# A minibinder for the DjlA N-terminal domain, mutant by mutant

Our target is a co-chaperone DjlA N-terminal domain-containing protein from Alphaproteobacteria.

Target sequence: MISGLKKLLFGNDDDAEAVAPGAHADPALHHAAAGLLVEAALLDGDYHDEEKQRIEILLRERFELEQSATSKLMAAAEEAAADRVELHTITKTVRNHFSEEERVKMIEMLWEVVYADGGLDDFEANMMRSVTGLLYVSDRESGDARKRVLARRPPSA

Starting binder: SGEAMFEFLALFLAFVISLMRFFHRIGQAPDDEALEEIRREAREVLREILEELREVLDPEEFERMARHMRRRMRRIEDAIERERRAR

Modelled complex:
Amino acid sequence: MISGLKKLLFGNDDDAEAVAPGAHADPALHHAAAGLLVEAALLDGDYHDEEKQRIEILLRERFELEQSATSKLMAAAEEAAADRVELHTITKTVRNHFSEEERVKMIEMLWEVVYADGGLDDFEANMMRSVTGLLYVSDRESGDARKRVLARRPPSA
Amino acid sequence: SGEAMFEFLALFLAFVISLMRFFHRIGQAPDDEALEEIRREAREVLREILEELREVLDPEEFERMARHMRRRMRRIEDAIERERRAR
Repeated sequence: MISGLKKLLFGNDDDAEAVAPGAHADPALHHAAAGLLVEAALLDGDYHDEEKQRIEILLRERFELEQSATSKLMAAAEEAAADRVELHTITKTVRNHFSEEERVKMIEMLWEVVYADGGLDDFEANMMRSVTGLLYVSDRESGDARKRVLARRPPSA
Repeated sequence: SGEAMFEFLALFLAFVISLMRFFHRIGQAPDDEALEEIRREAREVLREILEELREVLDPEEFERMARHMRRRMRRIEDAIERERRAR
């Protein structure tokens, strides 16, 4: 998993055209690469000190980062990946112990949380689609739950 | 009971979802005012979830979970400070 993902993201050392000279790419690319590598290692059970160091070296060298910038990047990636791994664990427990009707009620509660602060952005929409799938709730049932939540909220003006 | 377990897992899932939302929003915050809004909202979400959990868990379980959730929420505070210092 990790070595194949590293090749996909960074290529072989011989593939200089895959990476711009200087490798000072967009910070968004840095966060995406770090997140994918850490999440993959956590899901495979391979995220230990040696693998963490290998990921840090890879990111530092490919993106020509200072050590402090690499440490910040890793901390952010670890937090994001840990939350996603914990989400998978919780949803598996829910899926194994609760009926479809109960899982739909849980999705409805999550829509209430998401809408508590206002509207829905693309990140939140994608996150809700992911959770819905992990709970084995259909897009239709989730959409109906979302509509029930919106019907209970006052109009935005 | 099954109802208590359902409520606990729903609240915990809501907490994890909220953390993911806050980390995303911190990375997108345009200025210190936006970061302070996120901080205030995060504290309110934690307060609300803990109030609900107190009614669902016995006191020993509640205290254990509250320590865990407060520890996770401090990471939001740390992320806000890191973002502010980078500006």

Every structure and outcome here is a computer prediction, and binding has not been measured.

## F23H and R75E

We begin with F23H on the binder's first helix and R75E on its third, and predicted binding is reduced. Both original residues lie against the target's Glu79, and Arg75 forms a salt bridge with it. The mutant cannot be placed reliably, but we can suspect that it suffers from bringing one acid up to another. The starting sequence remains our working design.

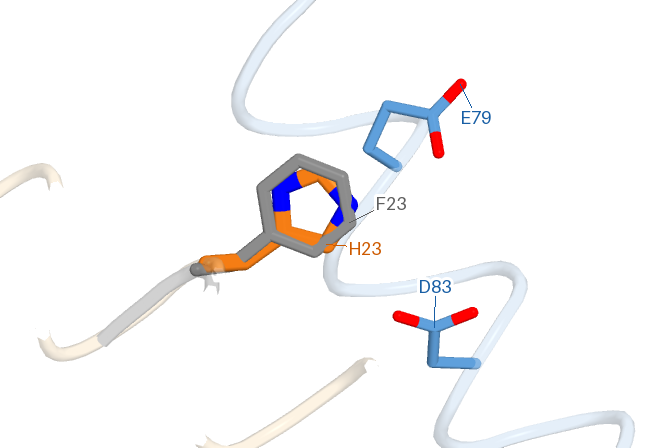
F23H superimposed on the earlier pose, with the old side chain in gray, the new one in orange and target residues Glu79 and Asp83 in blue. These views use one predicted model apiece and draw its polar contacts as dashes; some don't hold up in repeat predictions, and the text doesn't count them.

## R75E

Now take R75E alone: the calculation strongly disfavors it. No dependable pose emerges, which suggests that, in this background, the binder relies on the salt bridge to the target's Glu79. The contacts don't explain why the penalty is milder when F23H comes along. We keep Arg75.

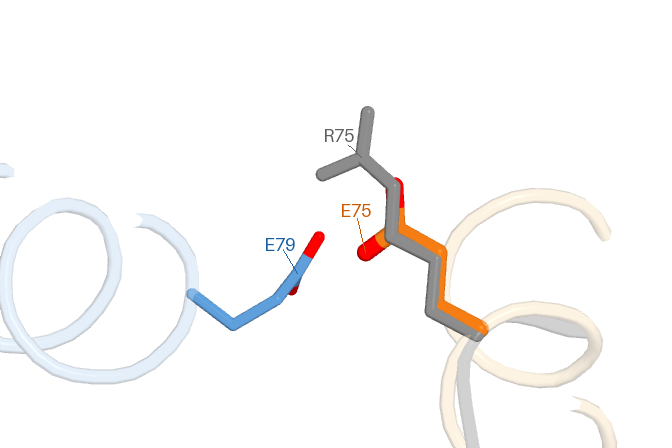
R75E overlaid on the earlier pose, beside the target's Glu79.

## M20I, H24W and R75M

This mutant combines M20I, H24W and R75M, and it underperforms badly in silico. In the working design, Met20 rests against the target's Asp83, Leu87 and Met127, while His24 meets the target's Phe123. We have introduced branching, added bulk and removed a charge all at once. With no trustworthy pose, we can't apportion the blame.

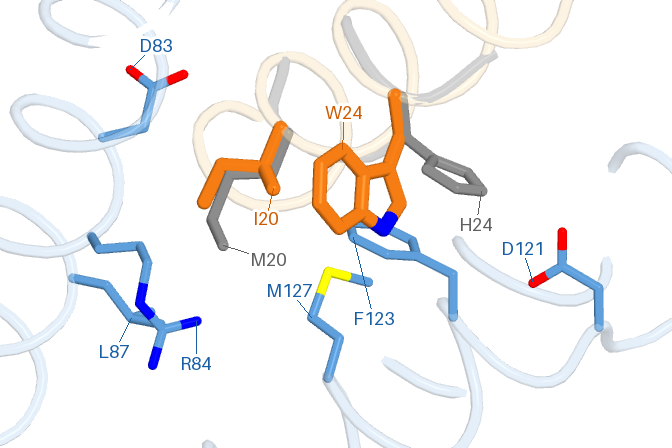
M20I and H24W on the earlier pose, among target residues including Asp83, Leu87, Phe123 and Met127.

## F23R

With F23R, predicted binding is greatly improved. The binder's Phe23 simply leans on the target's Glu79. Arginine preserves that contact and adds salt bridges to both Glu79 and its neighbor Asp83. The likely lesson is that an acidic patch is better served by a long, positive side chain than by an aromatic ring. This mutant becomes the working design.

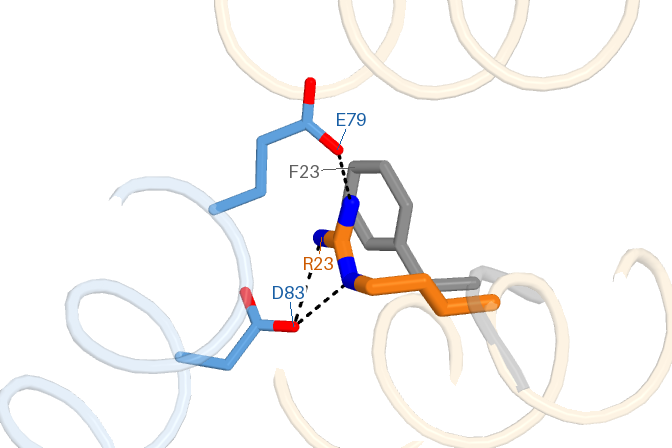
F23R beside the target's Glu79 and Asp83.

## R23D

Reversing that charge with R23D is predicted to be harmful. Both salt bridges disappear, and the aspartate sits near the target's Glu79, where we would expect repulsion. The binder's Arg21 also loses a hydrogen bond to the target backbone at Val113. We stay with Arg23.

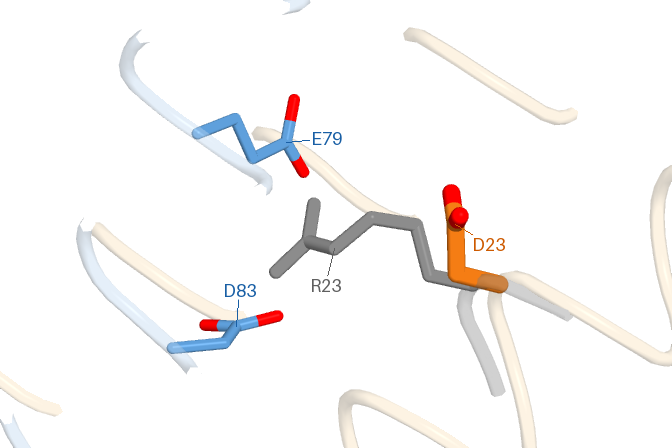
R23D with target residues Glu79 and Asp83.

## L9E and R21H

Next come L9E and R21H, which sharply reduce predicted binding. The binder's Leu9 normally covers the target's Val94 and Phe98. Its Arg21 forms salt bridges with the target's Asp117 and Glu124, and hydrogen bonds with the backbone of Val113 and Val114. The mutant's placement is uncertain, and either substitution could be responsible: glutamate brings charge to a nonpolar patch, while histidine is shorter than arginine and mostly neutral.

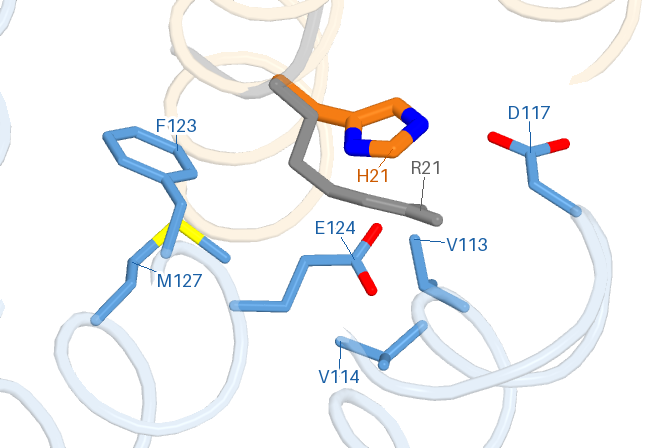
R21H mapped onto the earlier pose, near target residues including Val113, Val114, Asp117 and Glu124.

## L9V, R21D and R23Y

Together, L9V, R21D and R23Y are heavily disfavored by the calculation. There is no convincing complex, so we reason from the old contacts. Valine has less reach toward the target's Val94 and Phe98, aspartate would face its acidic Asp117 and Glu124, and tyrosine cannot form salt bridges with Glu79 and Asp83. Any of these could contribute.

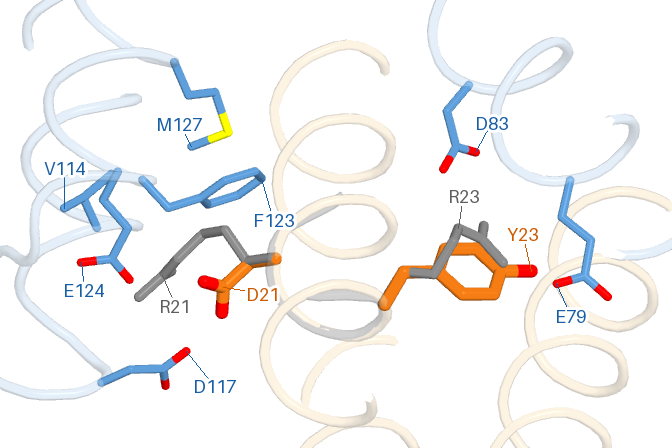
R21D and R23Y on the earlier pose, with target residues including Glu79, Asp83, Asp117 and Glu124.

## M20Q

The single substitution M20Q is predicted to be very harmful. Methionine touches the target's Asp83, Leu87 and Met127, whereas glutamine retains only Asp83. The binder's Arg21 also lets go of the target's Val114. Glutamine is about as long as methionine, so the trouble is probably its polar amide, a poor partner for leucine and methionine.

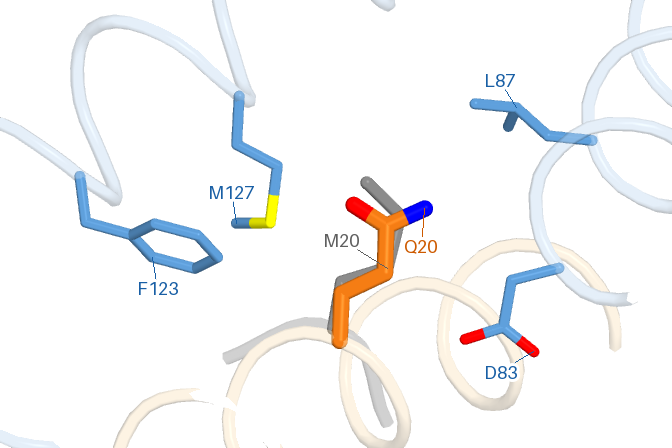
M20Q among the target's Asp83, Leu87, Phe123 and Met127.

## F12L and R75E

Pairing F12L with R75E gives a mutant that outperforms the working design in silico. Phe12 contacts the target's Glu86 and Ile90; leucine keeps Ile90, and the binder's Val16 picks up Glu86. Position 75 lies against the target's Glu79 before and after.

Notice that Arg75 has no salt bridge to lose in this background. Arg23 now pairs with that glutamate, which may be why R75E is tolerated here. We can't credit either substitution separately, and we carry both forward.

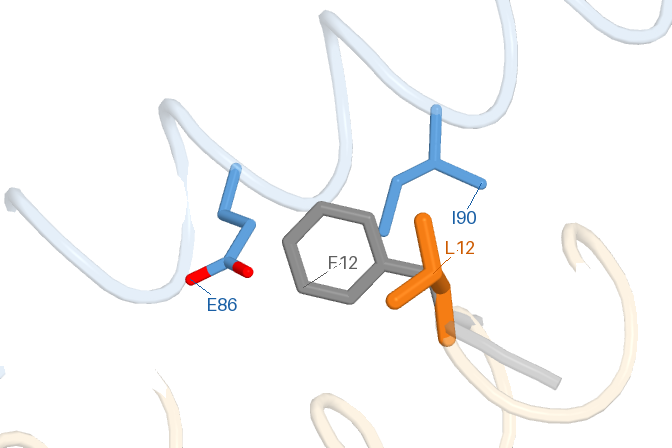
F12L next to the target's Glu86 and Ile90.

## L12A, A14R and I17M

Along the first helix we now make L12A, A14R and I17M, and predicted binding improves. Ala12 still touches the target's Ile90. Arg14 settles against the target's Val113, which alanine only grazes. Where Ile17 meets just Met127 on the target, Met17 also reaches Leu110 and Val131.

Elsewhere, the binder's Met5 gains the target's His97, while its Leu9, Ala10 and Arg21 give up contacts. Fuller nonpolar packing may outweigh those losses, though no substitution is isolated. All three enter the working design.

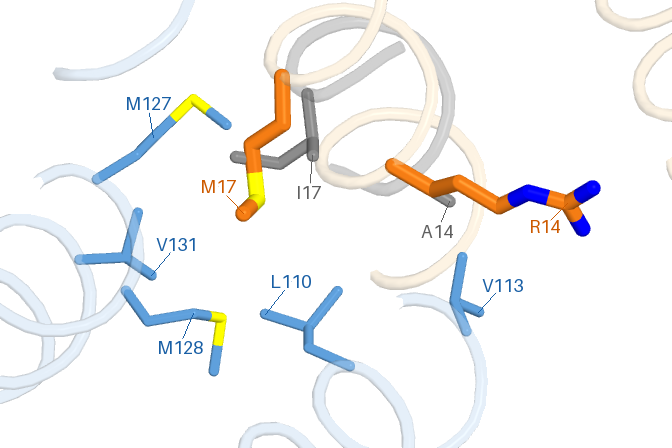
I17M and A14R with the target's Leu110, Val113, Met127, Met128 and Val131.

## R14V and R23W

The mutant carrying R14V and R23W underperforms by a wide margin in silico. Beforehand, Arg14 touches the target's Val113, and Arg23 bridges its Glu79 and Asp83 while resting on Ala80. Afterward, the binder has no reliable position. Losing those salt bridges is a plausible cause, although shortening residue 14 may also matter.

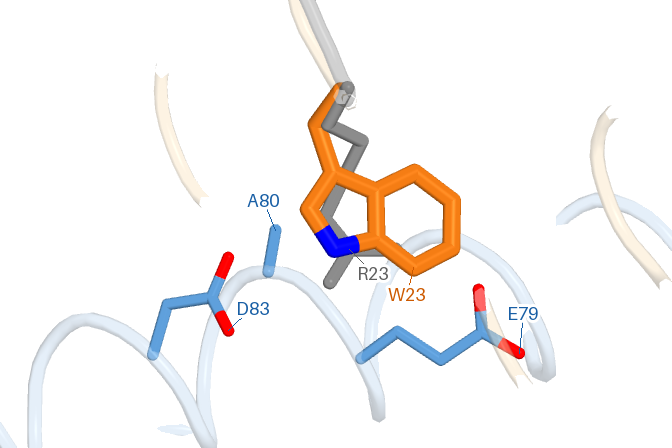
R23W superimposed on the earlier pose, by the target's Glu79, Ala80 and Asp83.

## F6K, V16Y and E75R

With F6K, V16Y and E75R, predicted binding is greatly reduced. Phe6 nestles among the target's Phe98, Glu102, Lys105, Met106 and Met109; lysine keeps only Phe98 and Glu102, forming a salt bridge with the latter. Tyr16 holds the target's Glu86 and Ile90 but loses Leu87, and the restored Arg75 finds no lasting partner. The binder's Met5 and Ala10 lose contacts too, so poorer nonpolar packing is a reasonable explanation.

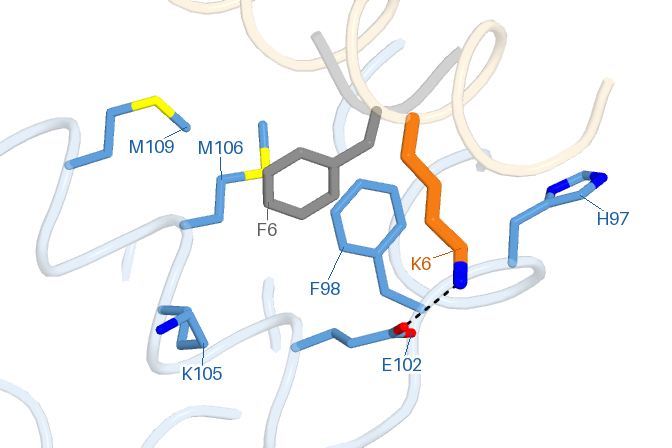
F6K amid the target's His97, Phe98, Glu102, Lys105, Met106 and Met109.

## L9E, L13T and M20W

The combination of L9E, L13T and M20W is strongly disfavored by the calculation. Glu9 stays on the target's Thr93 and Val94, but puts a charge there. Thr13 keeps the target's Leu110 and loses Ile90, Met106 and Val131. Trp20 trades the target's Asp83 for Phe123 and Ser130. Stripping away Leu13's packing looks costly, but we can't separate it from the other changes.

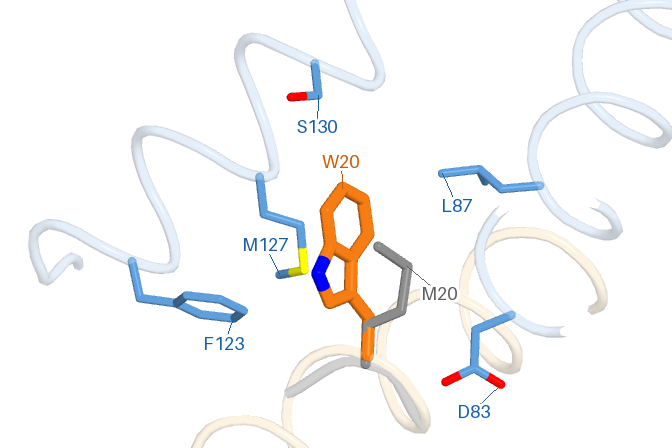
M20W with the target's Asp83, Leu87, Phe123, Met127 and Ser130.

## F6K

On its own, F6K is predicted to be very harmful. The pose shifts, and lysine again pairs with the target's Glu102 and touches Phe98 while losing Lys105, Met106 and Met109. So this substitution is sufficient for a large penalty. Apparently a salt bridge here cannot replace the broad packing of a phenyl ring.

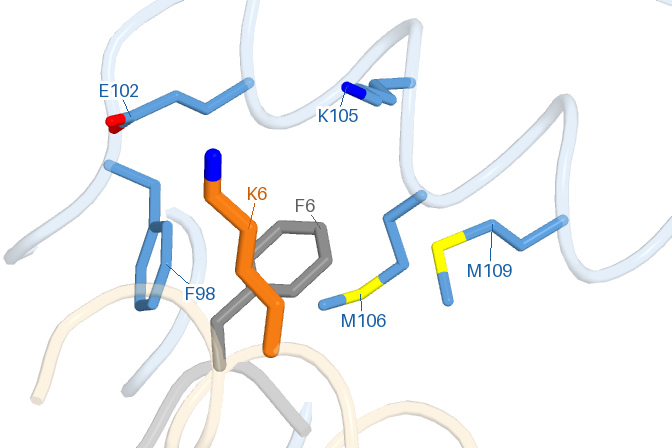
F6K beside the target's Phe98, Glu102, Lys105, Met106 and Met109.

## M17T

M17T brings a steep reduction in predicted binding. Methionine extends to the target's Leu110, Met127 and Val131, and with threonine the calculation settles on no credible arrangement. A short side chain bearing a hydroxyl probably lacks both the reach and the greasy surface that this patch calls for.

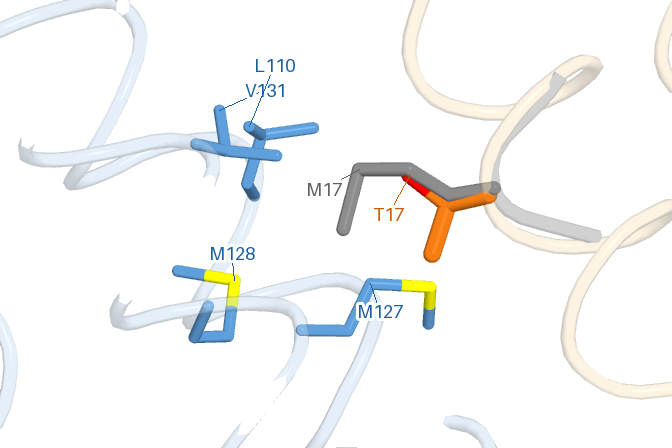
M17T overlaid on the earlier pose, facing the target's Leu110, Met127, Met128 and Val131.

## F6Y, R14Q and M20R

Here we make F6Y, R14Q and M20R, and the mutant severely underperforms in silico. Its pose is too uncertain to read. Tyrosine would add a hydroxyl near the target's Phe98 and Met106, glutamine would alter the contact with Val113, and arginine would bring charge toward Leu87 and Met127. That last change echoes M20Q, so we shouldn't conclude that tyrosine itself is the problem.

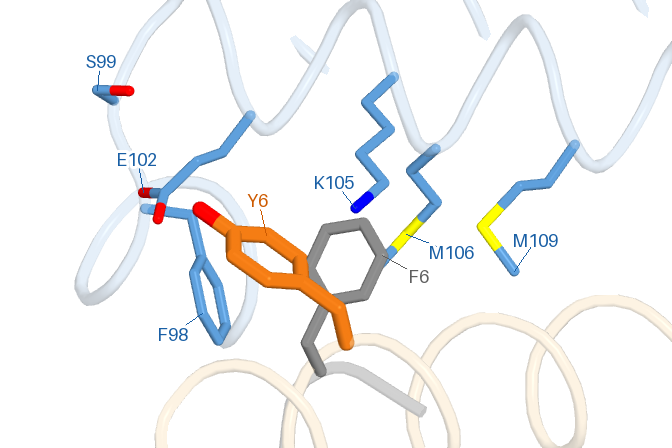
F6Y on the earlier pose, among target residues including Phe98, Glu102, Met106 and Met109.

## L9E

Taken alone, L9E is heavily disfavored by the calculation. Leucine sits on the target's Thr93 and Val94, but the binder shifts and glutamate ends up against the target's Lys92. The binder's Phe6, Ala10 and Arg72 all lose contacts. As the earlier mutants with Glu9 suggest, this site seems to suit a nonpolar side chain.

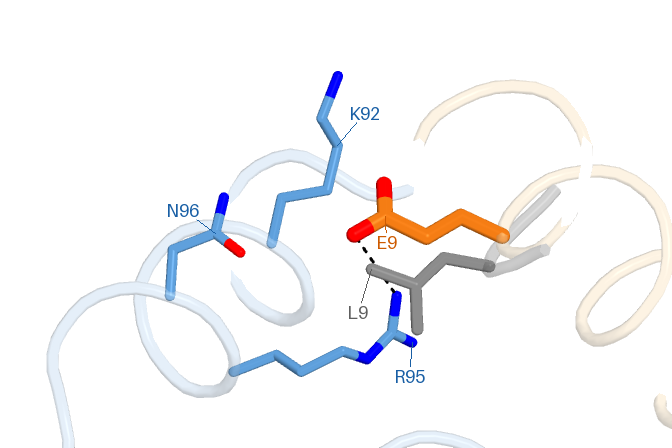
L9E with the old binder superimposed on the new pose, near the target's Lys92, Arg95 and Asn96.

## M17F

With M17F, predicted binding is essentially unchanged. The ring keeps the target's Leu110, Met127 and Val131 and adds Val113, Val114 and Met128. Other binder residues gain contacts too, but Met5 loses the target's His97, and Phe6 loses its Lys105 and Met109. The gains and losses may cancel, and we retain Met17.

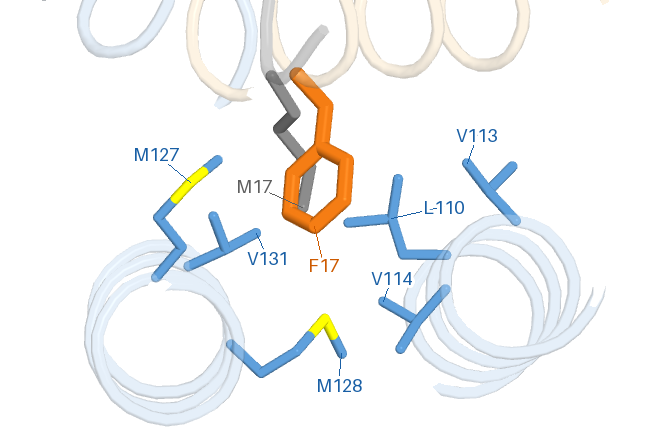
M17F among the target's Leu110, Val113, Val114, Met127, Met128 and Val131.

## F12A, A14R, I17M, F23R and R75E together

The best design overall is the one reached with L12A, A14R and I17M. It differs from the start by F12A, A14R, I17M, F23R and R75E, and it has far better predicted binding, with a confidently modelled interface.

Final binder: SGEAMFEFLALALRFVMSLMRFRHRIGQAPDDEALEEIRREAREVLREILEELREVLDPEEFERMARHMRRRMREIEDAIERERRAR

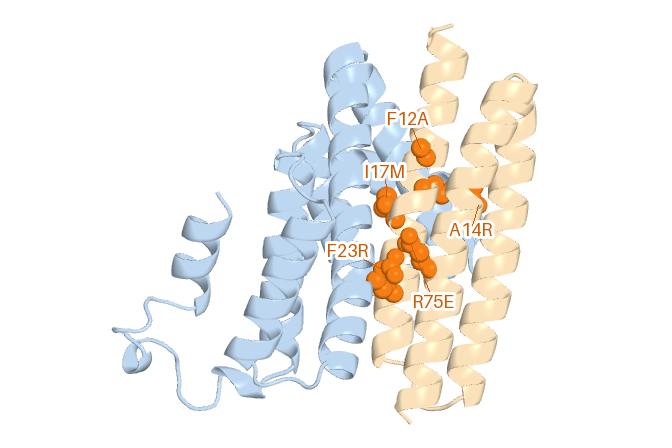
The whole final complex, with the target in pale blue, the binder in pale orange and side chains that differ from the start as orange spheres.

So what does this target want? The predictions favor a nonpolar stripe along the binder's first helix. Phe6 meets the target's Phe98, Met106 and Met109; Leu9 meets its Val94; and Met20 meets its Leu87 and Met127. Position 17 suits a large hydrophobic residue, either methionine or phenylalanine. Leu13 and Val16 complete the stripe around the target's Ile90, though neither is varied alone, and position 12 can be small.

The predictions also favor positive charges facing the target's acids. The clearest case is the binder's Arg23, which bridges Glu79 and Asp83. Its Arg21 pairs with the target's Glu124, Arg72 with Asp83 and Glu86, and Arg82 with Glu79. Arginine at binder position 75 appears dispensable only in designs that carry Arg23.

What the calculation tells us to avoid is lysine at binder position 6, an acid at 9 or 23, and polar replacements such as threonine at 17 or glutamine at 20. It favors salt bridges that add to the hydrophobic stripe while leaving its packing intact.